The starting design is a 79-residue helical minibinder that sits mainly against the loops of its target, a bacterial Cupin 2 conserved barrel domain protein.

Target sequence: MQAKIVTVRPELPSETLQRLPNFVGISEATAGAAGISMNLVVIPPAGEAEPHLHMGFETAIYLLKGRVETRYGENLRHSVINDEGDFIFIPPGVPHQPRNLSDTEPALAIVARNNANEQETVQLYPRPRDNDPTCPTTQQGGTS

Starting binder: MRRKLTARELKRAARRLKRLYDEAMAGLPGGLDFSEQHFSYLVYLLQPLATPEEIERRFARFLKENPGKSPQDFYRAMR

Computed backbone of the complex, before any changes:
């Protein structure tokens, strides 16, 4: 329990494991948080995250700016489109890949998770490519 | 000045910056990797100040003069 209010003022983005620019806000490292994180994530024009999921942790998103399509679920076969002002909840373990539908403007989202070290929870989710010469691995084709 | 660059223009410029960065870091231990998308956002932020060609030239010079410095350090210097 902190006896003092902590203010975090990030000036420059770092980069997430999902390969997006990210202004780290609240975390264990920046604020001494124990159970939550909150960041400002950027999807550049026509950009997209690497497909990923968070085992055991919930993701809450508020879309500050832009329009985002998120592919999700097994083999990323589902899709939802969100507009600025939307609240978005992603359950634990659901693969997802957001992409920015604007050709000229970034999309900005506040992303919170119930883990103070949220990058440690990221698992990349490989997806089949149309011309990938590798066979689907038994792990990919048999158990996911 | 300027009309906003399209995503295609941003991506093209970003690839050039990433190539410069990766080459500059190839012999250095402990350097962080940055994706093309990070450089795309960097170009987006700098486009009011300079053309993509000027940004590329200044970044190449910055990397030569400042071994091991990050894209964020470059942004700070350009601002």
């Amino acid at each position: 329990m902190q006896a003092k209010i902590v203010t975090v003022r990030p000036e420059l983005p770092s980069e997430t494991l999902q390969r997006l620019p990210n202004f780290v806000g609240i975390s264990e490292a920046t604020a001494g948080a124990a159970g939550i994180s909150m960041n400002l994530v950027v999807i550049p024009p026509a950009g997209e995250a690497e497909p990923h999921l968070h085992m055991g942790f919930e993701t809450a998103i508020y879309l500050l700016k832009g329009r985002v399509e998120t592919r999700y679920g097994e083999n990323l076969r589902h899709s939802v489109i969100n507009d600025e002002g939307d609240f978005i909840f992603i359950p634990p373990g659901v693969p997802h890949q957001p992409r920015n539908l604007s050709d000229t403007e970034p999309a900005l989202a506040i992303v919170a998770r119930n883990n103070a070290n949220e990058q440690e929870t990221v698992q990349l989710y490989p997806r089949p490519r149309d011309n990938d010469p590798t066979c689907p691995t038994t792990q990919q084709g048999g158990t996911s | 000045m300027r009309r906003k660059l399209t995503a295609r223009e941003l991506k093209r410029a970003a690839r050039r910056l990433k190539r410069l960065y990766d080459e500059a870091m190839a012999g250095l231990p402990g350097g962080l990797d940055f994706s093309e998308q990070h450089f795309s956002y960097l170009v987006y932020l700098l486009q009011p100040l300079a053309t993509p060609e000027e940004i590329e030239r200044r970044f190449a010079r910055f990397l030569k003069e400042n071994p091991g410095k990050s894209p964020q350090d470059f942004y700070r210097a350009m601002r």

The binder's first helix rests on target P45, A46 and D103, its loop at D33 and S35 meets target E15 and R19, its second helix covers a proline-rich patch, and its fourth reaches target L12. All structures and binding effects here are computed rather than measured, so they may be mistaken.

Each variant applies a few swaps to the baseline, the best design so far. Residues belong to the binder unless marked as the target's.

What follows from L5→M + L32→Q + F34→W? All lie in loops: L5 grazes target D103 and T104, L32 has no steady partner, and F34 brushes target E15 and R19.

Prediction: The swaps are expected to help, and this variant becomes the baseline. W34 packs against target S14 and E15, and D33 gains a backbone hydrogen bond to target R19, while M5 and Q32 make only light contact. The larger ring may steady the loop, though its effect is not isolated.

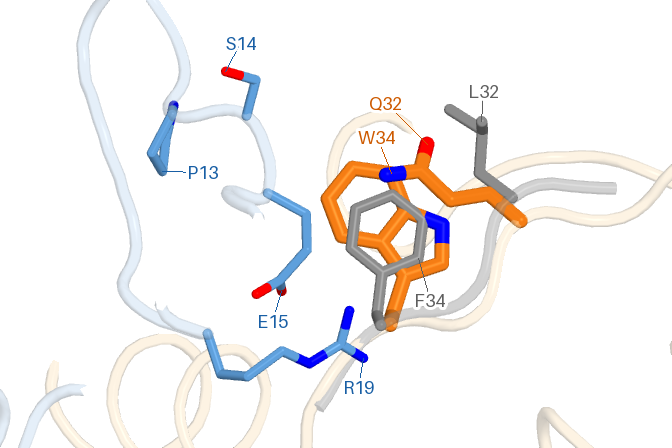
F34→W and L32→Q near target E15 and R19, with old side chains gray, new ones orange and target residues blue. Dashes in these pictures mark polar contacts in a single prediction; the text counts only contacts that most of the models share.

How does S35→Q + Y75→H fare? S35 hydrogen-bonds to target E15 through both backbone and side chain and lies against target R19; Y75, in helix 4, covers target L12.

Prediction: This variant is predicted to bind more weakly. Q35 still meets target R19 but loses both bonds, and H75 finds no steady contact. Glutamine may be too long to bond where serine does, and histidine offers leucine less nonpolar surface.

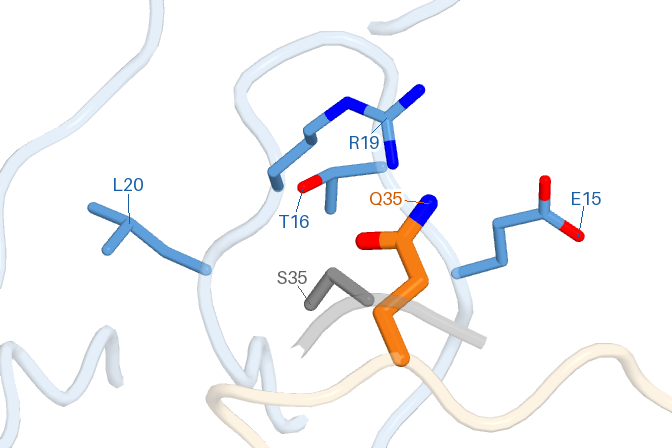
S35→Q beside target E15 and R19.

What about M5→R + S35→H? M5 skims target D103 and T104, while S35 bonds to target E15.

Prediction: The pair is predicted to weaken binding greatly. No reliable arrangement of the complex emerges, so crowding of the loop by histidine is only a possibility.

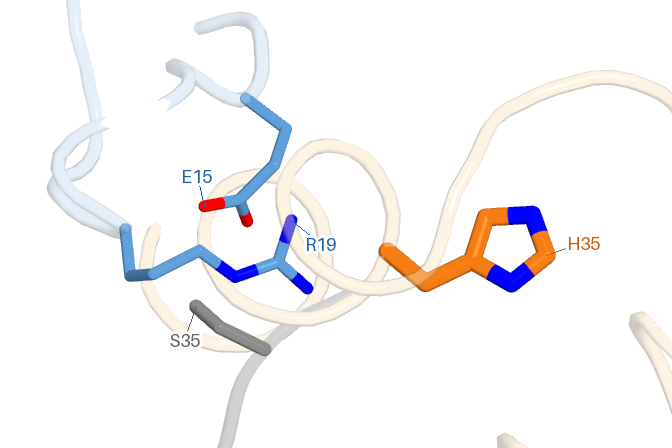
S35→H overlaid on the baseline pose, near target E15 and R19.

What comes of K4→D + A7→R + Q37→M? Loop residue K4 forms a salt bridge with target E105, A7 in helix 1 nestles against target P45, A46 and D103, and Q37 in helix 2 hydrogen-bonds to the backbone of target R19 and E48.

Prediction: These swaps are expected to hurt badly, and the binder's placement becomes uncertain. Charge repulsion at 4, bulk at 7 and the missing amide at 37 could each contribute.

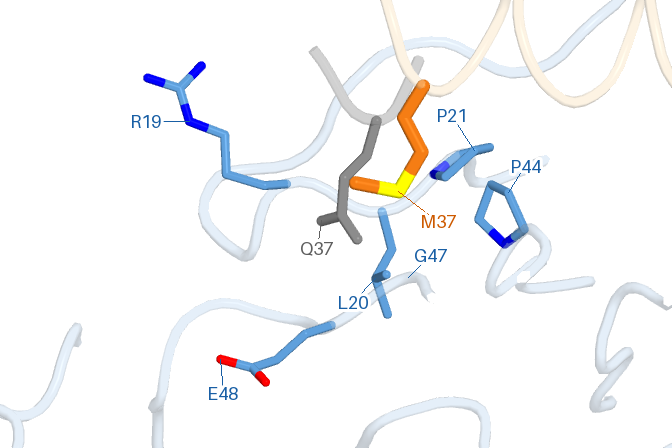
Q37→M among target R19, P44 and E48.

Does L10→F + S35→K + Y41→F suit the site? L10 in helix 1 touches target P45, S35 holds target E15, and Y41 in helix 2 lies across target P13, P21, F23, V42 and P106.

Prediction: The variant is predicted to bind far more weakly. Without a dependable structure, contacts cannot show which swap matters.

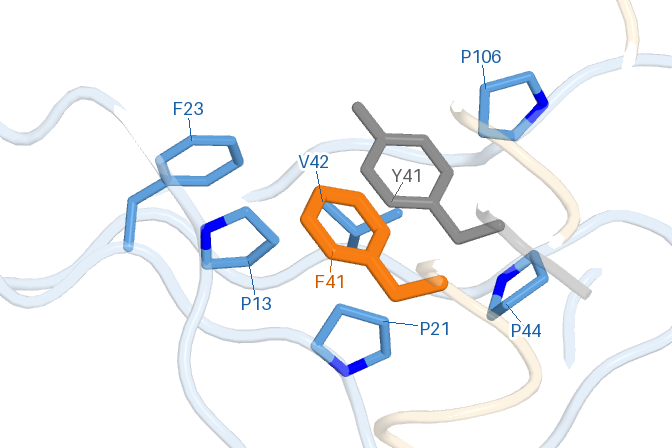
Y41→F overlaid on the baseline pose, near target P21, F23 and V42.

How does the target receive Y41→W + R76→M? Y41 covers that nonpolar patch, while R76 in helix 4 just reaches target L12.

Prediction: The change is expected to hurt. W41 keeps target P21, V42 and P106 but loses target P13 and F23. M76 settles onto target L12 as Y75 leaves it. Tryptophan may match the patch's shape less well despite its size.

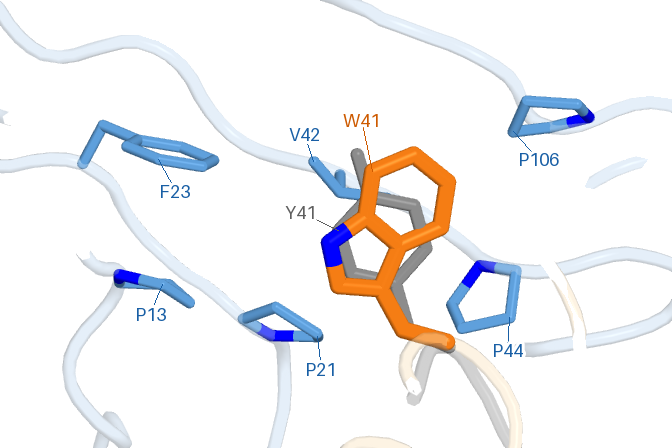
Y41→W with target P13, P21, F23 and V42.

What is the effect of T6→L + Y44→L + Q72→F? Loop residue T6 grazes target D103 and T104. Y44 in helix 2 hydrogen-bonds to target E105 and rests on target P106, while Q72 in helix 4 touches target L12 and bonds to the backbone of target P13.

Prediction: Together they are predicted to weaken binding. All three new side chains find packing, but the hydrogen bonds from 44 and 72 vanish, as does one from S35 to target E15. Nonpolar contact apparently does not repay those losses.

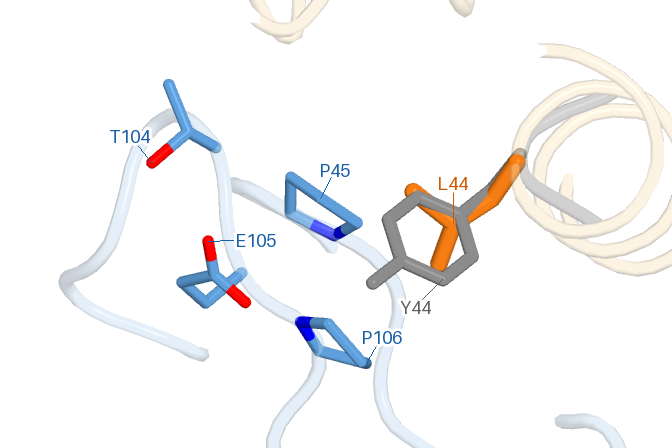
Y44→L beside target P45, E105 and P106.

Where does A7→S + K11→L + R76→Y lead? A7 shares a backbone hydrogen bond with target D103, K11 in helix 1 lies against target A46 and bonds to its backbone, and R76 brushes target L12.

Prediction: This design is predicted to bind more weakly. S7 adds hydrogen bonding to target D103 and Y76 engages target E11, but L11 loses its partner and D33 loses its backbone bond to target R19. Leucine's side chain cannot donate lysine's hydrogen bond, which may be part of the cost.

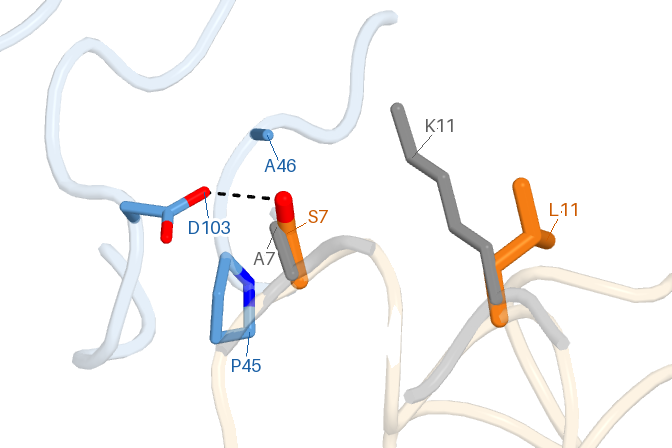
A7→S and K11→L near target P45, A46 and D103.

What happens with Q32→L + S35→Y + R76→M? Q32 lightly touches target E15, S35 bonds to it, and R76 skims target L12.

Prediction: The combination is expected to hurt. L32 packs against target E15, but Y35 makes neither of serine's bonds. D33 gains a backbone bond to target E15 while losing its salt bridge and backbone bond to target R19. A bulky ring at 35 may rearrange the loop.

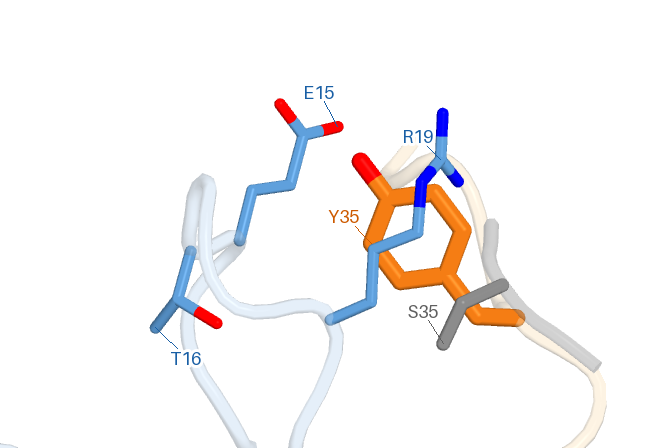
S35→Y beside target E15, T16 and R19.

How about S35→K + Q72→R + R76→I? S35 bonds to target E15 and Q72 to the backbone of target P13, with R76 at the edge of target L12.

Prediction: The swaps are predicted to weaken binding sharply, leaving no trustworthy pose to interpret. Placing lysine near a target glutamate seems no guarantee of a useful salt bridge.

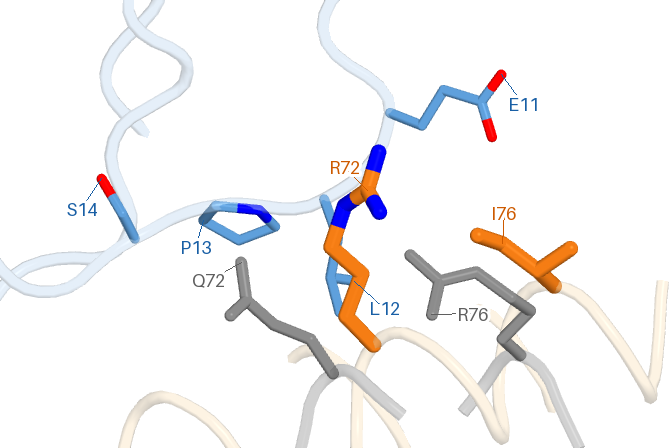
Q72→R and R76→I near target E11, L12 and P13.

What does L10→R + S40→A + Y44→R do? L10 rests on target P45, S40 in helix 2 grazes target P44, and Y44 engages target E105 and P106.

Prediction: It is expected to hurt severely. The new contacts are uncertain, but charged arginines may be poor replacements for side chains that cover proline rings.

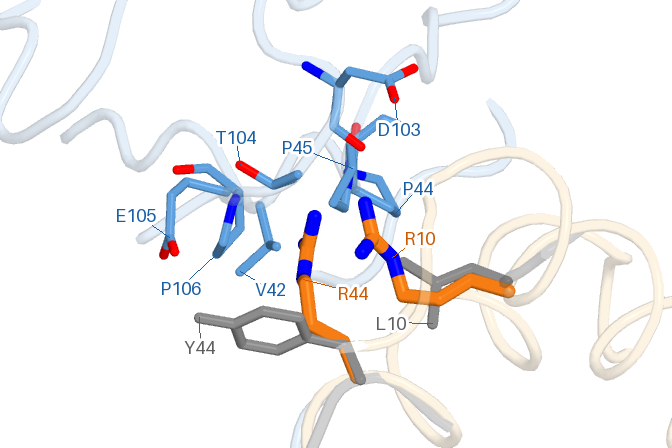
Y44→R and L10→R overlaid on the baseline pose, near target P45, E105 and P106.

And H38→R + Y44→D + R76→M? H38 in helix 2 lies against target P13 and S14, Y44 bonds to target E105, and R76 brushes target L12.

Prediction: This variant is predicted to bind much more weakly, with no clear placement. Aspartate at 44 might repel target E105, though the swaps cannot be separated.

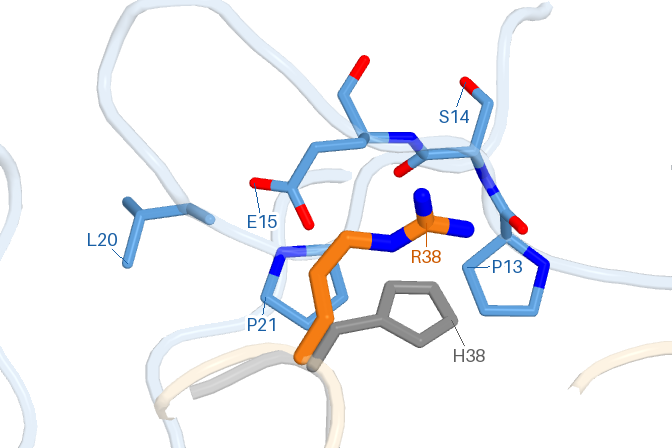
H38→R overlaid on the baseline pose, near target P13, S14 and E15.

What results from K11→E + R76→G? K11 bonds to the backbone of target A46, and R76 only skims target L12.

Prediction: The pair is predicted to weaken binding. The binder's E11 merely grazes target A46, and G76 has no lasting contact. Glutamate cannot donate a hydrogen bond to a backbone carbonyl, and glycine may also loosen helix 4.

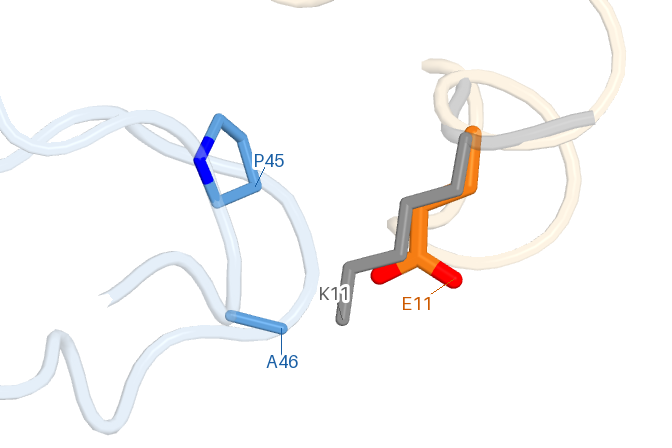
K11→E beside target P45 and A46.

How does S35→E + Y41→F + Y75→F compare? S35 holds target E15, Y41 spans the nonpolar patch, and Y75 covers target L12.

Prediction: The set is expected to hurt greatly. Both phenylalanines keep their packing, except between F41 and target P13. E35 moves to target Q18, and D33 loses its links to target R19. Repulsion between E35 and target E15 plausibly disrupts the loop.

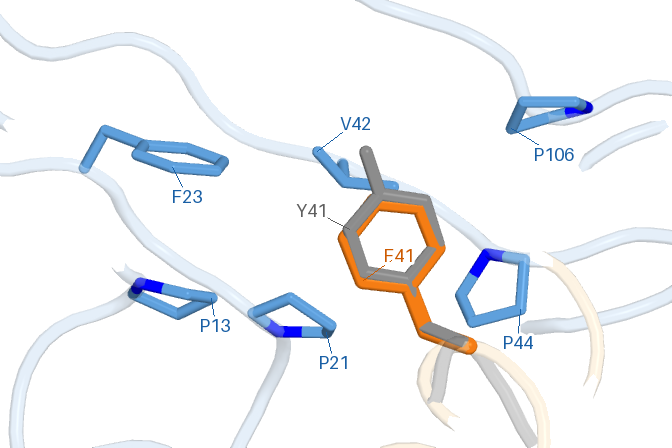
Y41→F among target P13, P21, F23 and V42.

What should we expect from K4→E + M5→I + K11→E? K4 pairs with target E105, M5 brushes target D103 and T104, and K11 bonds to target A46.

Prediction: The design is predicted to bind far more weakly. E4 trades the salt bridge for a hydrogen bond to target T104, I5 stays peripheral, and position 11 loses its bond, although R76 gains a salt bridge with target E11. Added negative charge probably suits this acidic edge poorly.

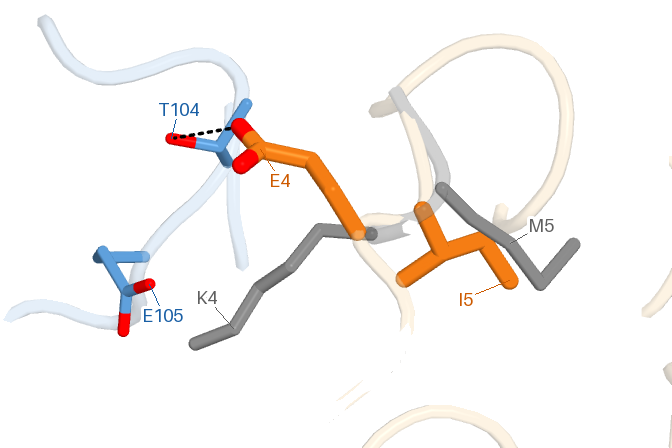
K4→E and M5→I near target T104 and E105.

What of K4→A + K11→L + Q37→L? K4 meets target E105, while K11 and Q37 bond to the target backbone at A46 and at R19 and E48, respectively.

Prediction: These swaps are predicted to weaken binding substantially. No convincing pose remains, perhaps because none of the new side chains can make those polar links.

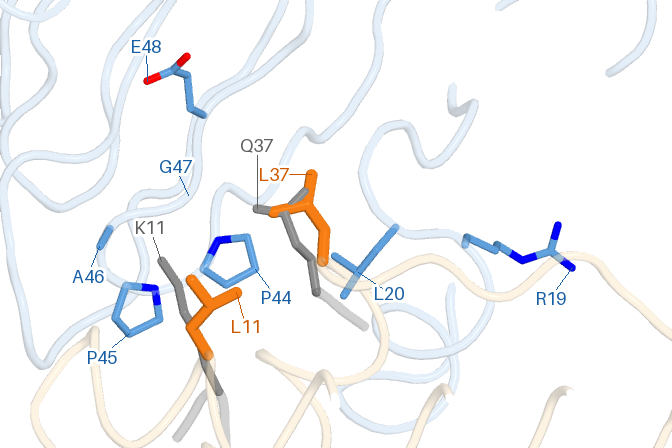
Q37→L and K11→L near target R19, A46 and E48.

How does M5→L + Q37→N turn out? M5 grazes target D103 and T104, and Q37 bridges the backbone of target R19 and E48.

Prediction: This variant is predicted to bind more tightly and becomes the baseline. N37 keeps both bonds, and both it and S40 now pack against target P44. The restored L5 remains peripheral. A shorter amide may draw helix 2 closer, though neither swap is tested alone.

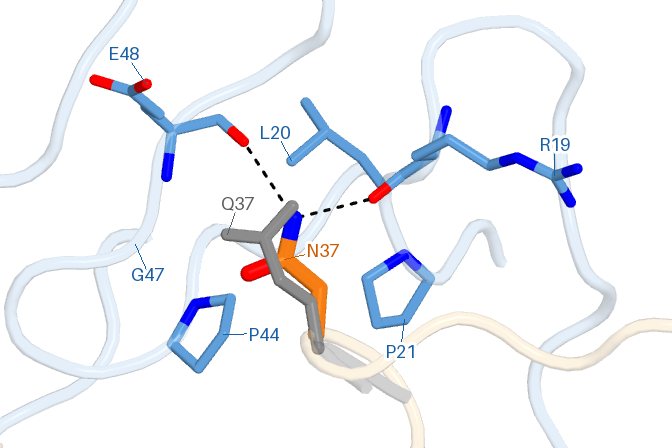
Q37→N among target R19, P44 and E48.

What changes with K4→A + Y44→S? Both old residues engage target E105, and Y44 also covers target P106.

Prediction: The pair is expected to hurt considerably. A4 loses contact, S44 only brushes target P45, and A7 loses its packing on target P45 and A46 and its backbone bond to target D103. The two longer side chains may together hold helix 1 in place.

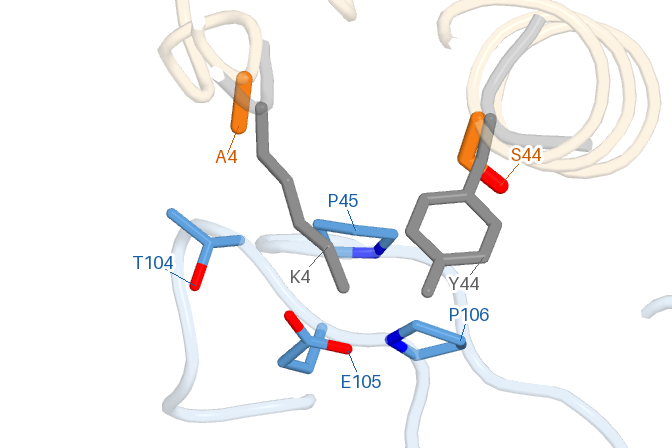
Y44→S and K4→A near target P45, E105 and P106.

How does the interface respond to S40→L + Y41→R + Y44→R? S40 rests on target P44, Y41 on the nonpolar patch, and Y44 on target P106.

Prediction: The variant is predicted to bind much more weakly and cannot be placed with confidence. Replacing aromatic rings with charges over a largely nonpolar surface is a likely cause.

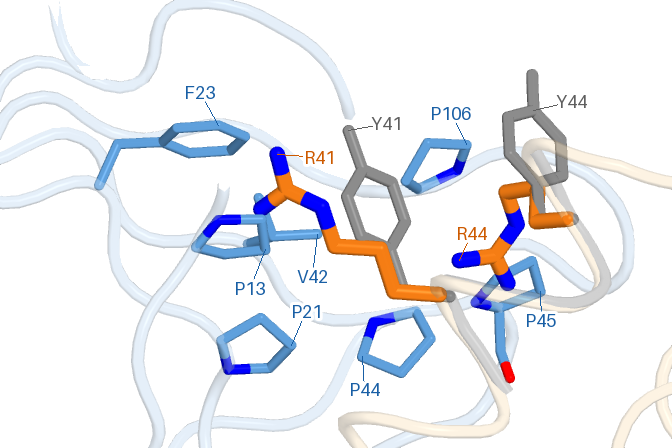
Y41→R and Y44→R overlaid on the baseline pose, near target P21, V42 and P106.

The best design overall carries L32→Q + F34→W + Q37→N. It has a confidently modelled interface and is predicted to bind far more tightly than the start.

Final binder: MRRKLTARELKRAARRLKRLYDEAMAGLPGGQDWSENHFSYLVYLLQPLATPEEIERRFARFLKENPGKSPQDFYRAMR

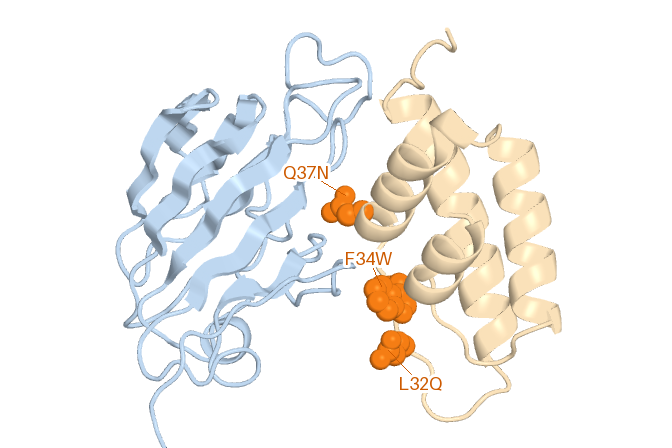
The final complex, with the target pale blue, the binder pale orange and side chains that differ from the start as orange spheres.

Because swaps always come in groups, preferences at single positions are inferences. The predictions favor nonpolar cover for the target's prolines and neighboring hydrophobic residues: Y41 on the central patch, Y44 on target P106, L10 on target P45 and Y75 on target L12. They also favor a small A7 against the target and a broad W34 beside target E15.

Around that packing, they favor polar groups of suitable reach: S35 for target E15, K4 and Y44 for target E105, D33 for target R19, and K11, N37 and Q72 for exposed target backbone. They disfavor larger residues at 35, acids at 4 and 11, nonpolar replacements at 11, 37 and 72, and charges in place of the tyrosines at 41 and 44.